# Tuning a nanobody against Longimonas RimP

An arginine on a helix of RimP, a ribosome maturation factor from Longimonas, offers a positive charge to the nanobody (VHH) considered here. The nanobody's CDR3 loop lies between that helix and a neighboring strand. All structures and outcomes below come from modelling, and none has been checked at the bench.

Target sequence: MPNDASAPTTLDEKIRAVVASVLRPTEYFLVDIEIRGHRGTRVVEIFVDGDDGIGHDDLAAISRDVGFELDVDEVVPGSYTLDVSSPGIKRPLTAPRQYQKNVGRELRIKYDDPDDGSTQYDVVTLTAADNETVTIELPSGSTHTLPYHAIERAKIELPW

Starting nanobody: QVQLVESGGGLVQPGGSLRLSCAASGSFSSIHEMGWYRQAPGEQRESVASMTSDGTATYADSVKGRFTISRDNAKNTVALQMNSLKPEDTAVYYCHAMIMDRNSARQYWGQGTQVTVSS

Numbering runs sequentially along each chain, with no antibody scheme. At the start, the binder's Glu33 in CDR1 pairs with that arginine, Arg64. CDR3 covers the target's helical residues from His56 to Arg64, the strand from Asp83 to Ser85, and loop residue Ser86. Every mutation is in the binder, and each candidate is built on and compared with the working design, meaning the best so far.

## Candidate 1: M100H and N103E

In CDR3, Met100 rests against the target's His56 and Ala60, while Asn103 hydrogen-bonds to the target's Ser86, backbone to backbone. Together, the mutations are predicted to strongly disfavor binding, so the starting design stays. The model cannot place this binder reliably. Losing a flexible hydrophobic side chain or adding a charge could be responsible.

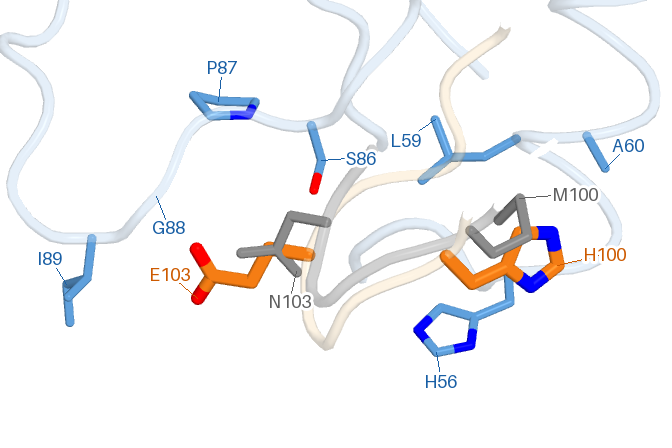
M100H and N103E near the target's His56, Ala60 and Ser86, with old side chains gray, new ones orange and target residues blue. Only one of the repeated predictions is pictured each time, with dashes for its possible hydrogen bonds; the text goes by what most predictions agree on, which may be fewer bonds.

## Candidate 2: R102T

Arg102 in CDR3 makes a backbone hydrogen bond to the target's His56. The R102T variant brings no real gain or loss in predicted binding and is not kept. Threonine has no lasting contact with the target, which suggests that the arginine contributes little overall.

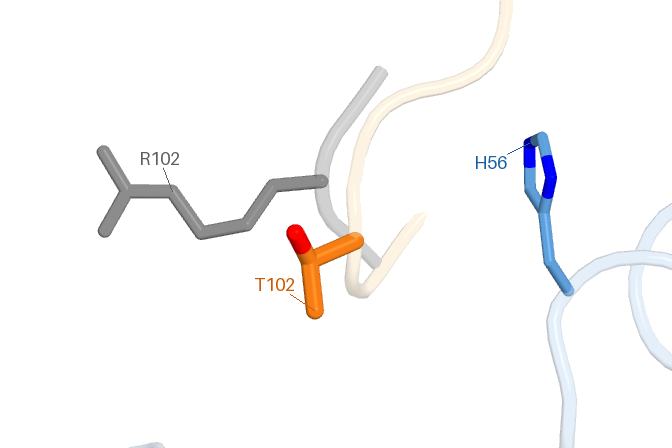
R102T beside the target's His56.

## Candidate 3: R102K and R106V

Arg102 has its backbone bond to His56, and Arg106, further along CDR3, lies against the target's Asp83 and forms a salt bridge with it. Against the working design, this pair is predicted to give a better binder, and both mutations carry forward.

Lys102 keeps the backbone bond, Val106 still touches Asp83, and the binder's Met98 now also reaches the target's Ser63. The salt bridge appears dispensable. Valine favors an extended backbone and may suit this strand-like stretch, though neither mutation can be credited alone.

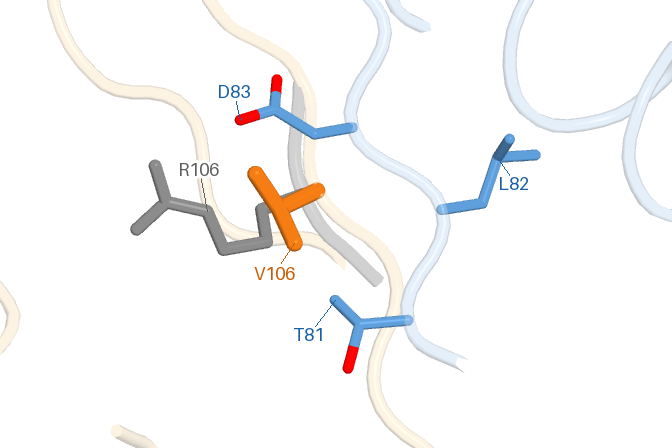
R106V with the target's Thr81, Leu82 and Asp83.

## Candidate 4: K102T and A105W

Lys102 bonds to His56. Ala105, also in CDR3, sits against the target's Leu59 and pairs its backbone with the target's Val84. These mutations are predicted to weigh heavily against binding and are discarded. No dependable complex emerges. Threonine at 102 was tolerated earlier, so the likelier culprit is tryptophan crowding the space between helix and strand.

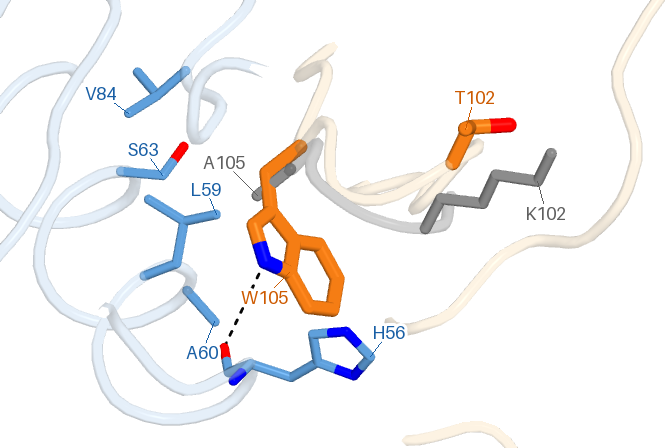
A105W and K102T with the target's His56, Leu59 and Val84.

## Candidate 5: M98V

Met98 in CDR3 spans the target helix, touching Ala60, Ser63 and Arg64. The M98V variant is one to drop, with weaker predicted binding. Valine reaches only Ala60, and although the binder's Glu33 settles closer against Arg64, that does not compensate. A short, branched side chain probably covers too little of the helix.

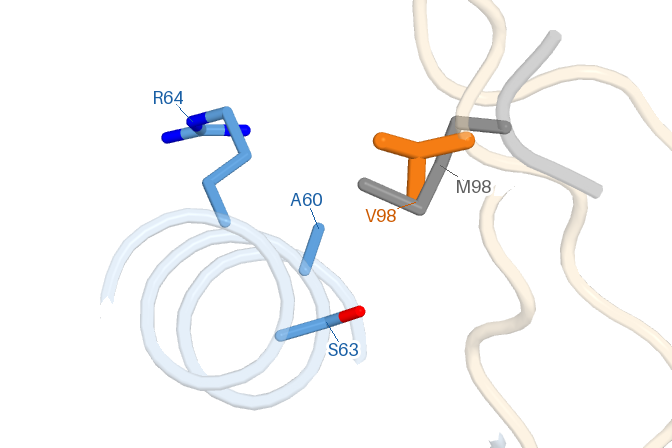
M98V facing the target's Ala60, Ser63 and Arg64.

## Candidate 6: N103T and S104Q

Asn103 pairs with the backbone of Ser86, and its neighbor Ser104 leans on the target's Ser85. The predicted result is a poorer binder than the working design, which stays.

Thr103 keeps the backbone bond, and Gln104 touches Ser85 and hydrogen-bonds to Asp83. However, Met98 loses Ser63 and Lys102 loses His56. The loop may shift toward the strand at the expense of the helix.

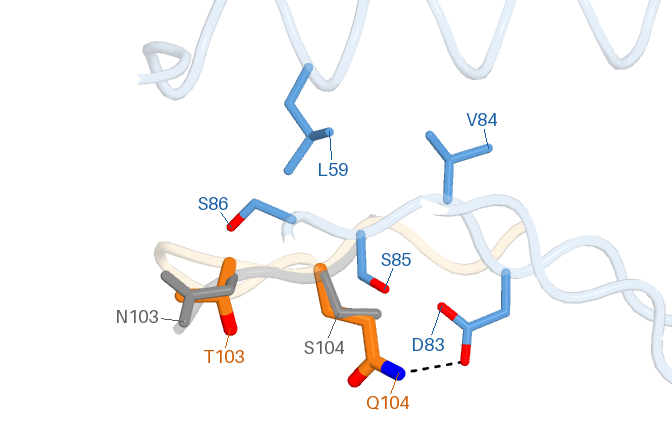
S104Q and N103T along the target's Asp83 through Ser86.

## Candidate 7: E33K

Glu33 in CDR1 forms the salt bridge with the target's Arg64. E33K is predicted to disfavor binding sharply and is rejected. The model finds no convincing docked arrangement. Charge reversal is the natural explanation, since it replaces an attraction with two positive groups facing each other.

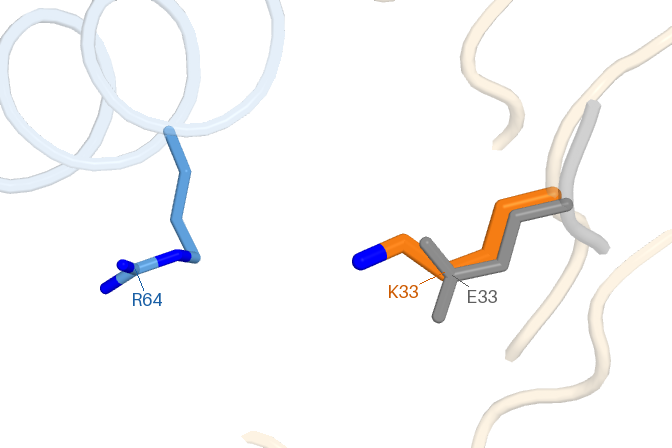
E33K opposite the target's Arg64.

## Candidate 8: A105F

Ala105 touches Leu59 and pairs with the backbone of Val84. The A105F variant is predicted to bind worse, so it goes.

The backbone pairing survives, and the ring contacts the target's His56, Leu59 and Ala60. Meanwhile, Met98 loses Ser63, Met100 loses Ala60 and Lys102 loses His56. The ring seems to gain its contacts by displacing its neighbors, consistent with the suspicion about tryptophan here.

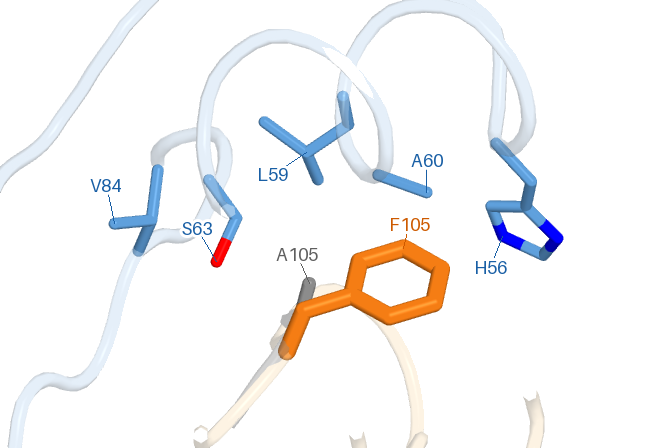
A105F among the target's His56, Leu59, Ala60 and Val84.

## Candidate 9: K102G

Lys102 holds the target's His56 through a backbone hydrogen bond. Against the working design, K102G is predicted to improve binding, and it carries forward alongside Val106.

Glycine retains that bond, though Met100 slips off Ala60. The contacts alone do not explain the gain. Glycine allows backbone angles that other residues find costly, so it may let the loop turn more comfortably.

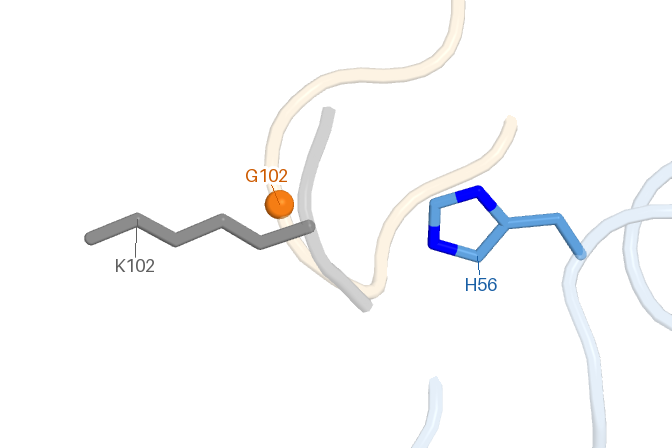
K102G next to the target's His56.

## Candidate 10: H32E and M98L

His32 in CDR1 only grazes the target's Asp57 and Ala60, while Met98 covers Ala60, Ser63 and Arg64. The combination disfavors binding in the model and is set aside.

Glu32 merely brushes Arg64, without a salt bridge. Leu98 keeps Ala60 and Arg64 but misses Ser63, which picks up a backbone bond from the binder's Ala105. Either mutation could account for the loss.

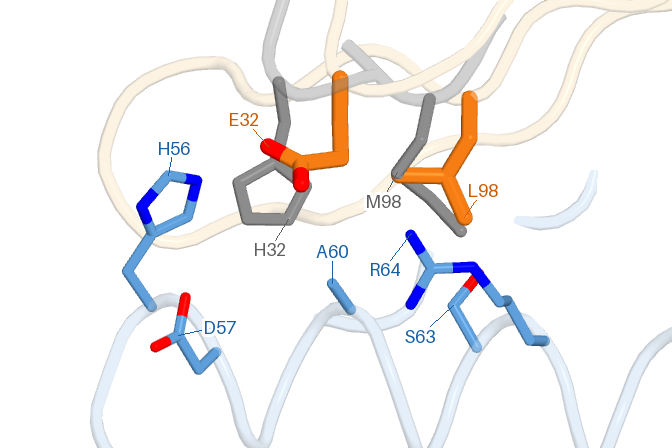
M98L and H32E with the target's Asp57, Ala60, Ser63 and Arg64.

## Candidate 11: M98L

Here Met98, with the same helix contacts, is changed alone. The M98L variant is a drop, as it is predicted to bind worse. Leucine again misses Ser63, and this could by itself explain the previous result. With valine also falling short, methionine's unbranched reach seems to matter more than hydrophobicity alone.

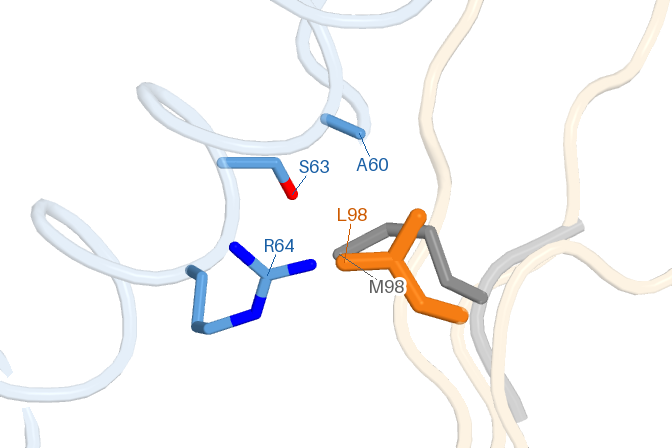
M98L against the target's Ala60, Ser63 and Arg64.

## Candidate 12: E33F and N103S

Glu33 bridges to Arg64, and Asn103 pairs with Ser86. Compared with the working design, the mutations are expected to leave a poorer binder, and neither is kept.

Ser103 preserves the backbone bond, but Phe33 hardly meets Arg64. The binder's Met100, Gln107 and Tyr108 gain contact with the target's Ala60, Leu82 and Thr81, respectively. Framework Gln44 leaves the target's Val72, and Ser104 loses the hydrogen bond it makes to Asp83 in the working design. The missing salt bridge is a plausible cause, though it is not isolated.

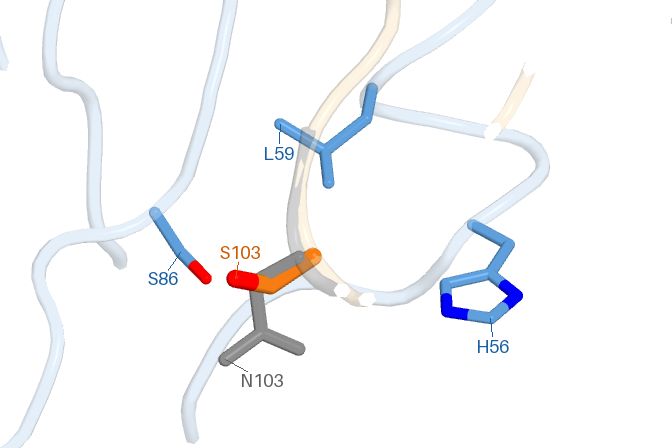
N103S near the target's His56, Leu59 and Ser86.

## Candidate 13: G102L and Q107D

Gly102 bonds to His56. Gln107 in CDR3 links helix and strand, hydrogen-bonding to the target's Ser63, including its backbone, and pairing with the backbone of Leu82. The mutations are predicted to disfavor binding severely, so the working design stands.

The binder's placement becomes uncertain. Aspartate is shorter than glutamine and lacks its hydrogen-bond donor, while leucine removes glycine's freedom, so both may hurt.

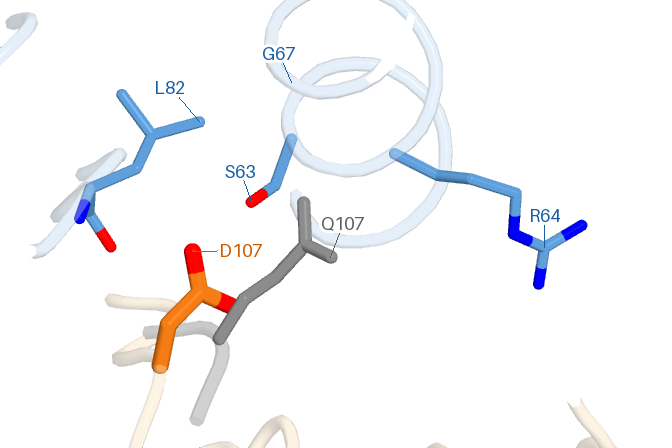
Q107D between the target's Ser63 and Leu82.

## Candidate 14: H32W and S104Y

His32 lightly touches Asp57 and Ala60, and Ser104 hydrogen-bonds to the target's Asp83. This variant is a clear drop, with far worse predicted binding. The model yields no trustworthy complex. Both mutations add bulk at the interface, and either ring might fail to fit.

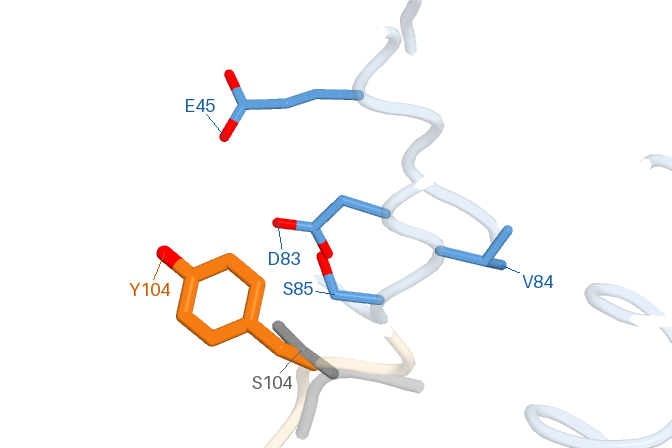
S104Y by the target's Asp83, Val84 and Ser85.

## Candidate 15: N103Y and V106I

Asn103 pairs with Ser86, and Val106 lies against Asp83. Relative to the working design, the pair is predicted to make a much poorer binder and is discarded.

Both contacts persist, and the binder's framework Arg45 even gains a salt bridge to the target's Asp71. The contacts therefore do not explain the loss. Tyrosine is the more drastic substitution and might strain the loop, but that is a guess.

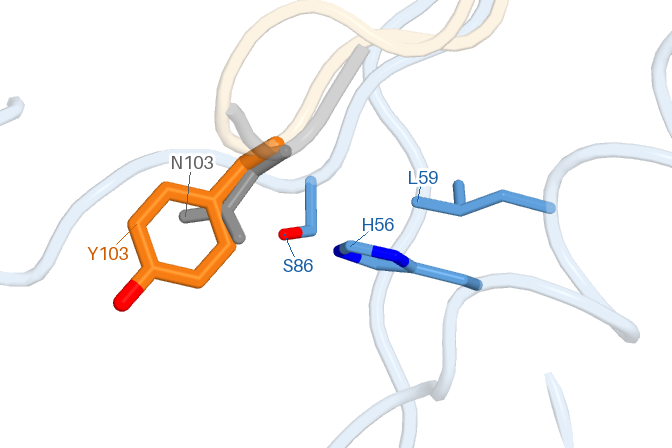
N103Y with the target's His56, Leu59 and Ser86.

## Candidate 16: E33D and I99V

Glu33 pairs with Arg64, whereas Ile99 in CDR3 has no consistent target contact. Together, the mutations favor binding in the prediction, and both join the working design.

Asp33 keeps the salt bridge, Val99 stays clear of the target, and Gln44 loses Val72. The shorter acid may hold Arg64 with less flexibility to give up, or valine may help the loop settle. Their contributions cannot be separated.

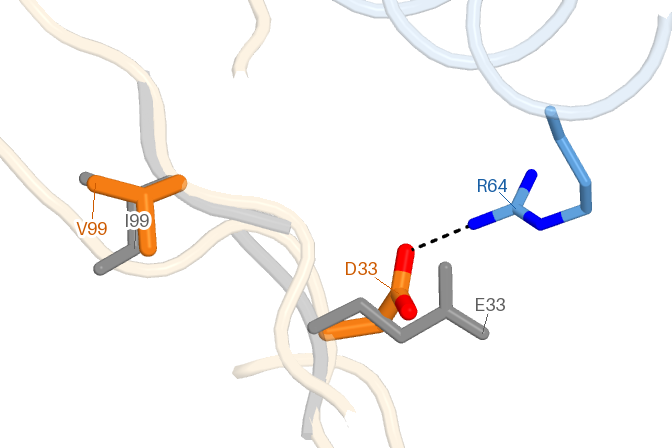
E33D and I99V with the target's Arg64.

## Candidate 17: S104Y

Ser104, hydrogen-bonded to the target's Asp83, is now changed alone. The S104Y variant is predicted to bind far worse and is dropped. Again the model cannot settle on a complex. Tyrosine is enough to do this without H32W, probably because its ring cannot fit where serine's hydroxyl meets the strand.

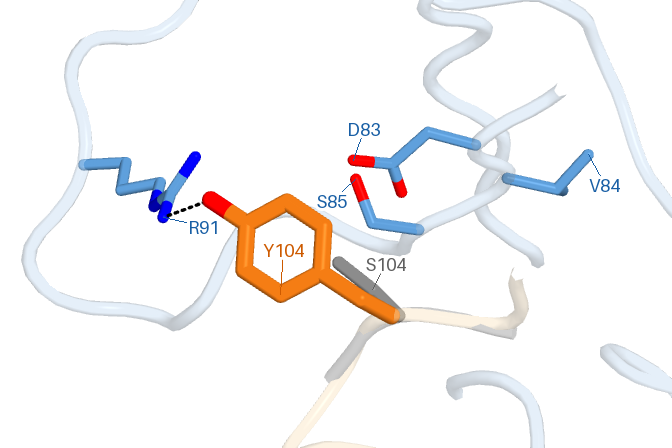
S104Y near the target's Asp83, Ser85 and Arg91.

## Candidate 18: D33I and S104N

Asp33 bridges to Arg64, and Ser104 bonds to Asp83. Against the working design, these mutations are predicted to leave a far weaker binder, and they are not adopted. No reliable binding arrangement is found. Isoleucine cannot form the salt bridge, and asparagine enlarges a seemingly size-sensitive position, so either may contribute.

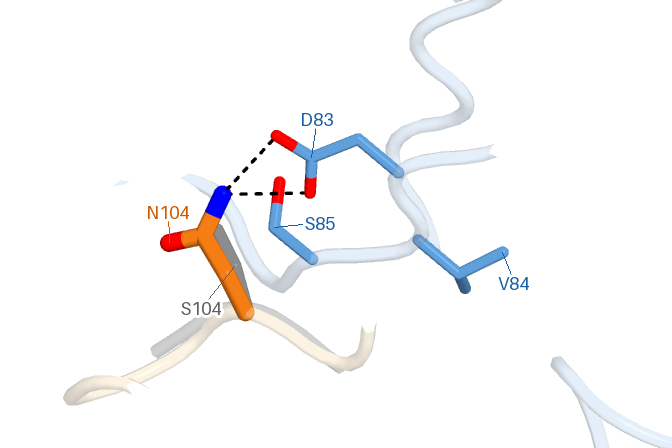
S104N alongside the target's Asp83, Val84 and Ser85.

## What the predictions favor

The best design is candidate 16, which differs from the start by E33D, I99V, R102G and R106V. Its predicted binding is far better than the starting nanobody's, with moderate confidence in the modelled interface.

Final nanobody: QVQLVESGGGLVQPGGSLRLSCAASGSFSSIHDMGWYRQAPGEQRESVASMTSDGTATYADSVKGRFTISRDNAKNTVALQMNSLKPEDTAVYYCHAMVMDGNSAVQYWGQGTQVTVSS

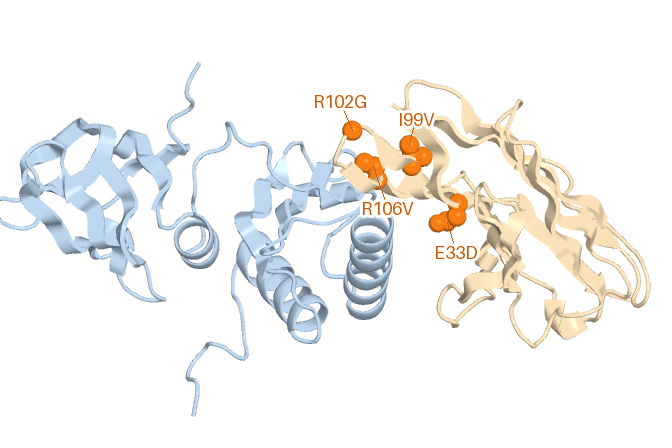
The final complex, with the target pale blue, the binder pale orange and side chains that differ from the start as orange spheres.

On the target's helix, the predictions favor an acid at binder position 33 facing Arg64, and methionine at 98 lying across Ala60, Ser63 and Arg64. In the final model, Met100 covers the target's His56 and Leu59, His32 hydrogen-bonds to its Asp57, and Arg45 pairs with its Asp71, though none of these was tested alone.

Along the target's strand and adjoining loop, binder residues 103, 105 and 107 pair backbones with Ser86, Val84 and Leu82. Small side chains appear to suit this part of CDR3: glycine at 102, serine at 104 to bond with Asp83, and alanine at 105 against Leu59. Valine serves at 106 without a salt bridge. Asn103 and Gln107, whose side chain reaches Ser63, are best retained, although they were only changed in combinations.

The predictions argue against losing or reversing the charge at 33, using valine or leucine at 98, and placing aromatic rings at 104 or 105. Extra contacts from a larger side chain seem to be a poor trade when they pull the rest of CDR3 off the helix.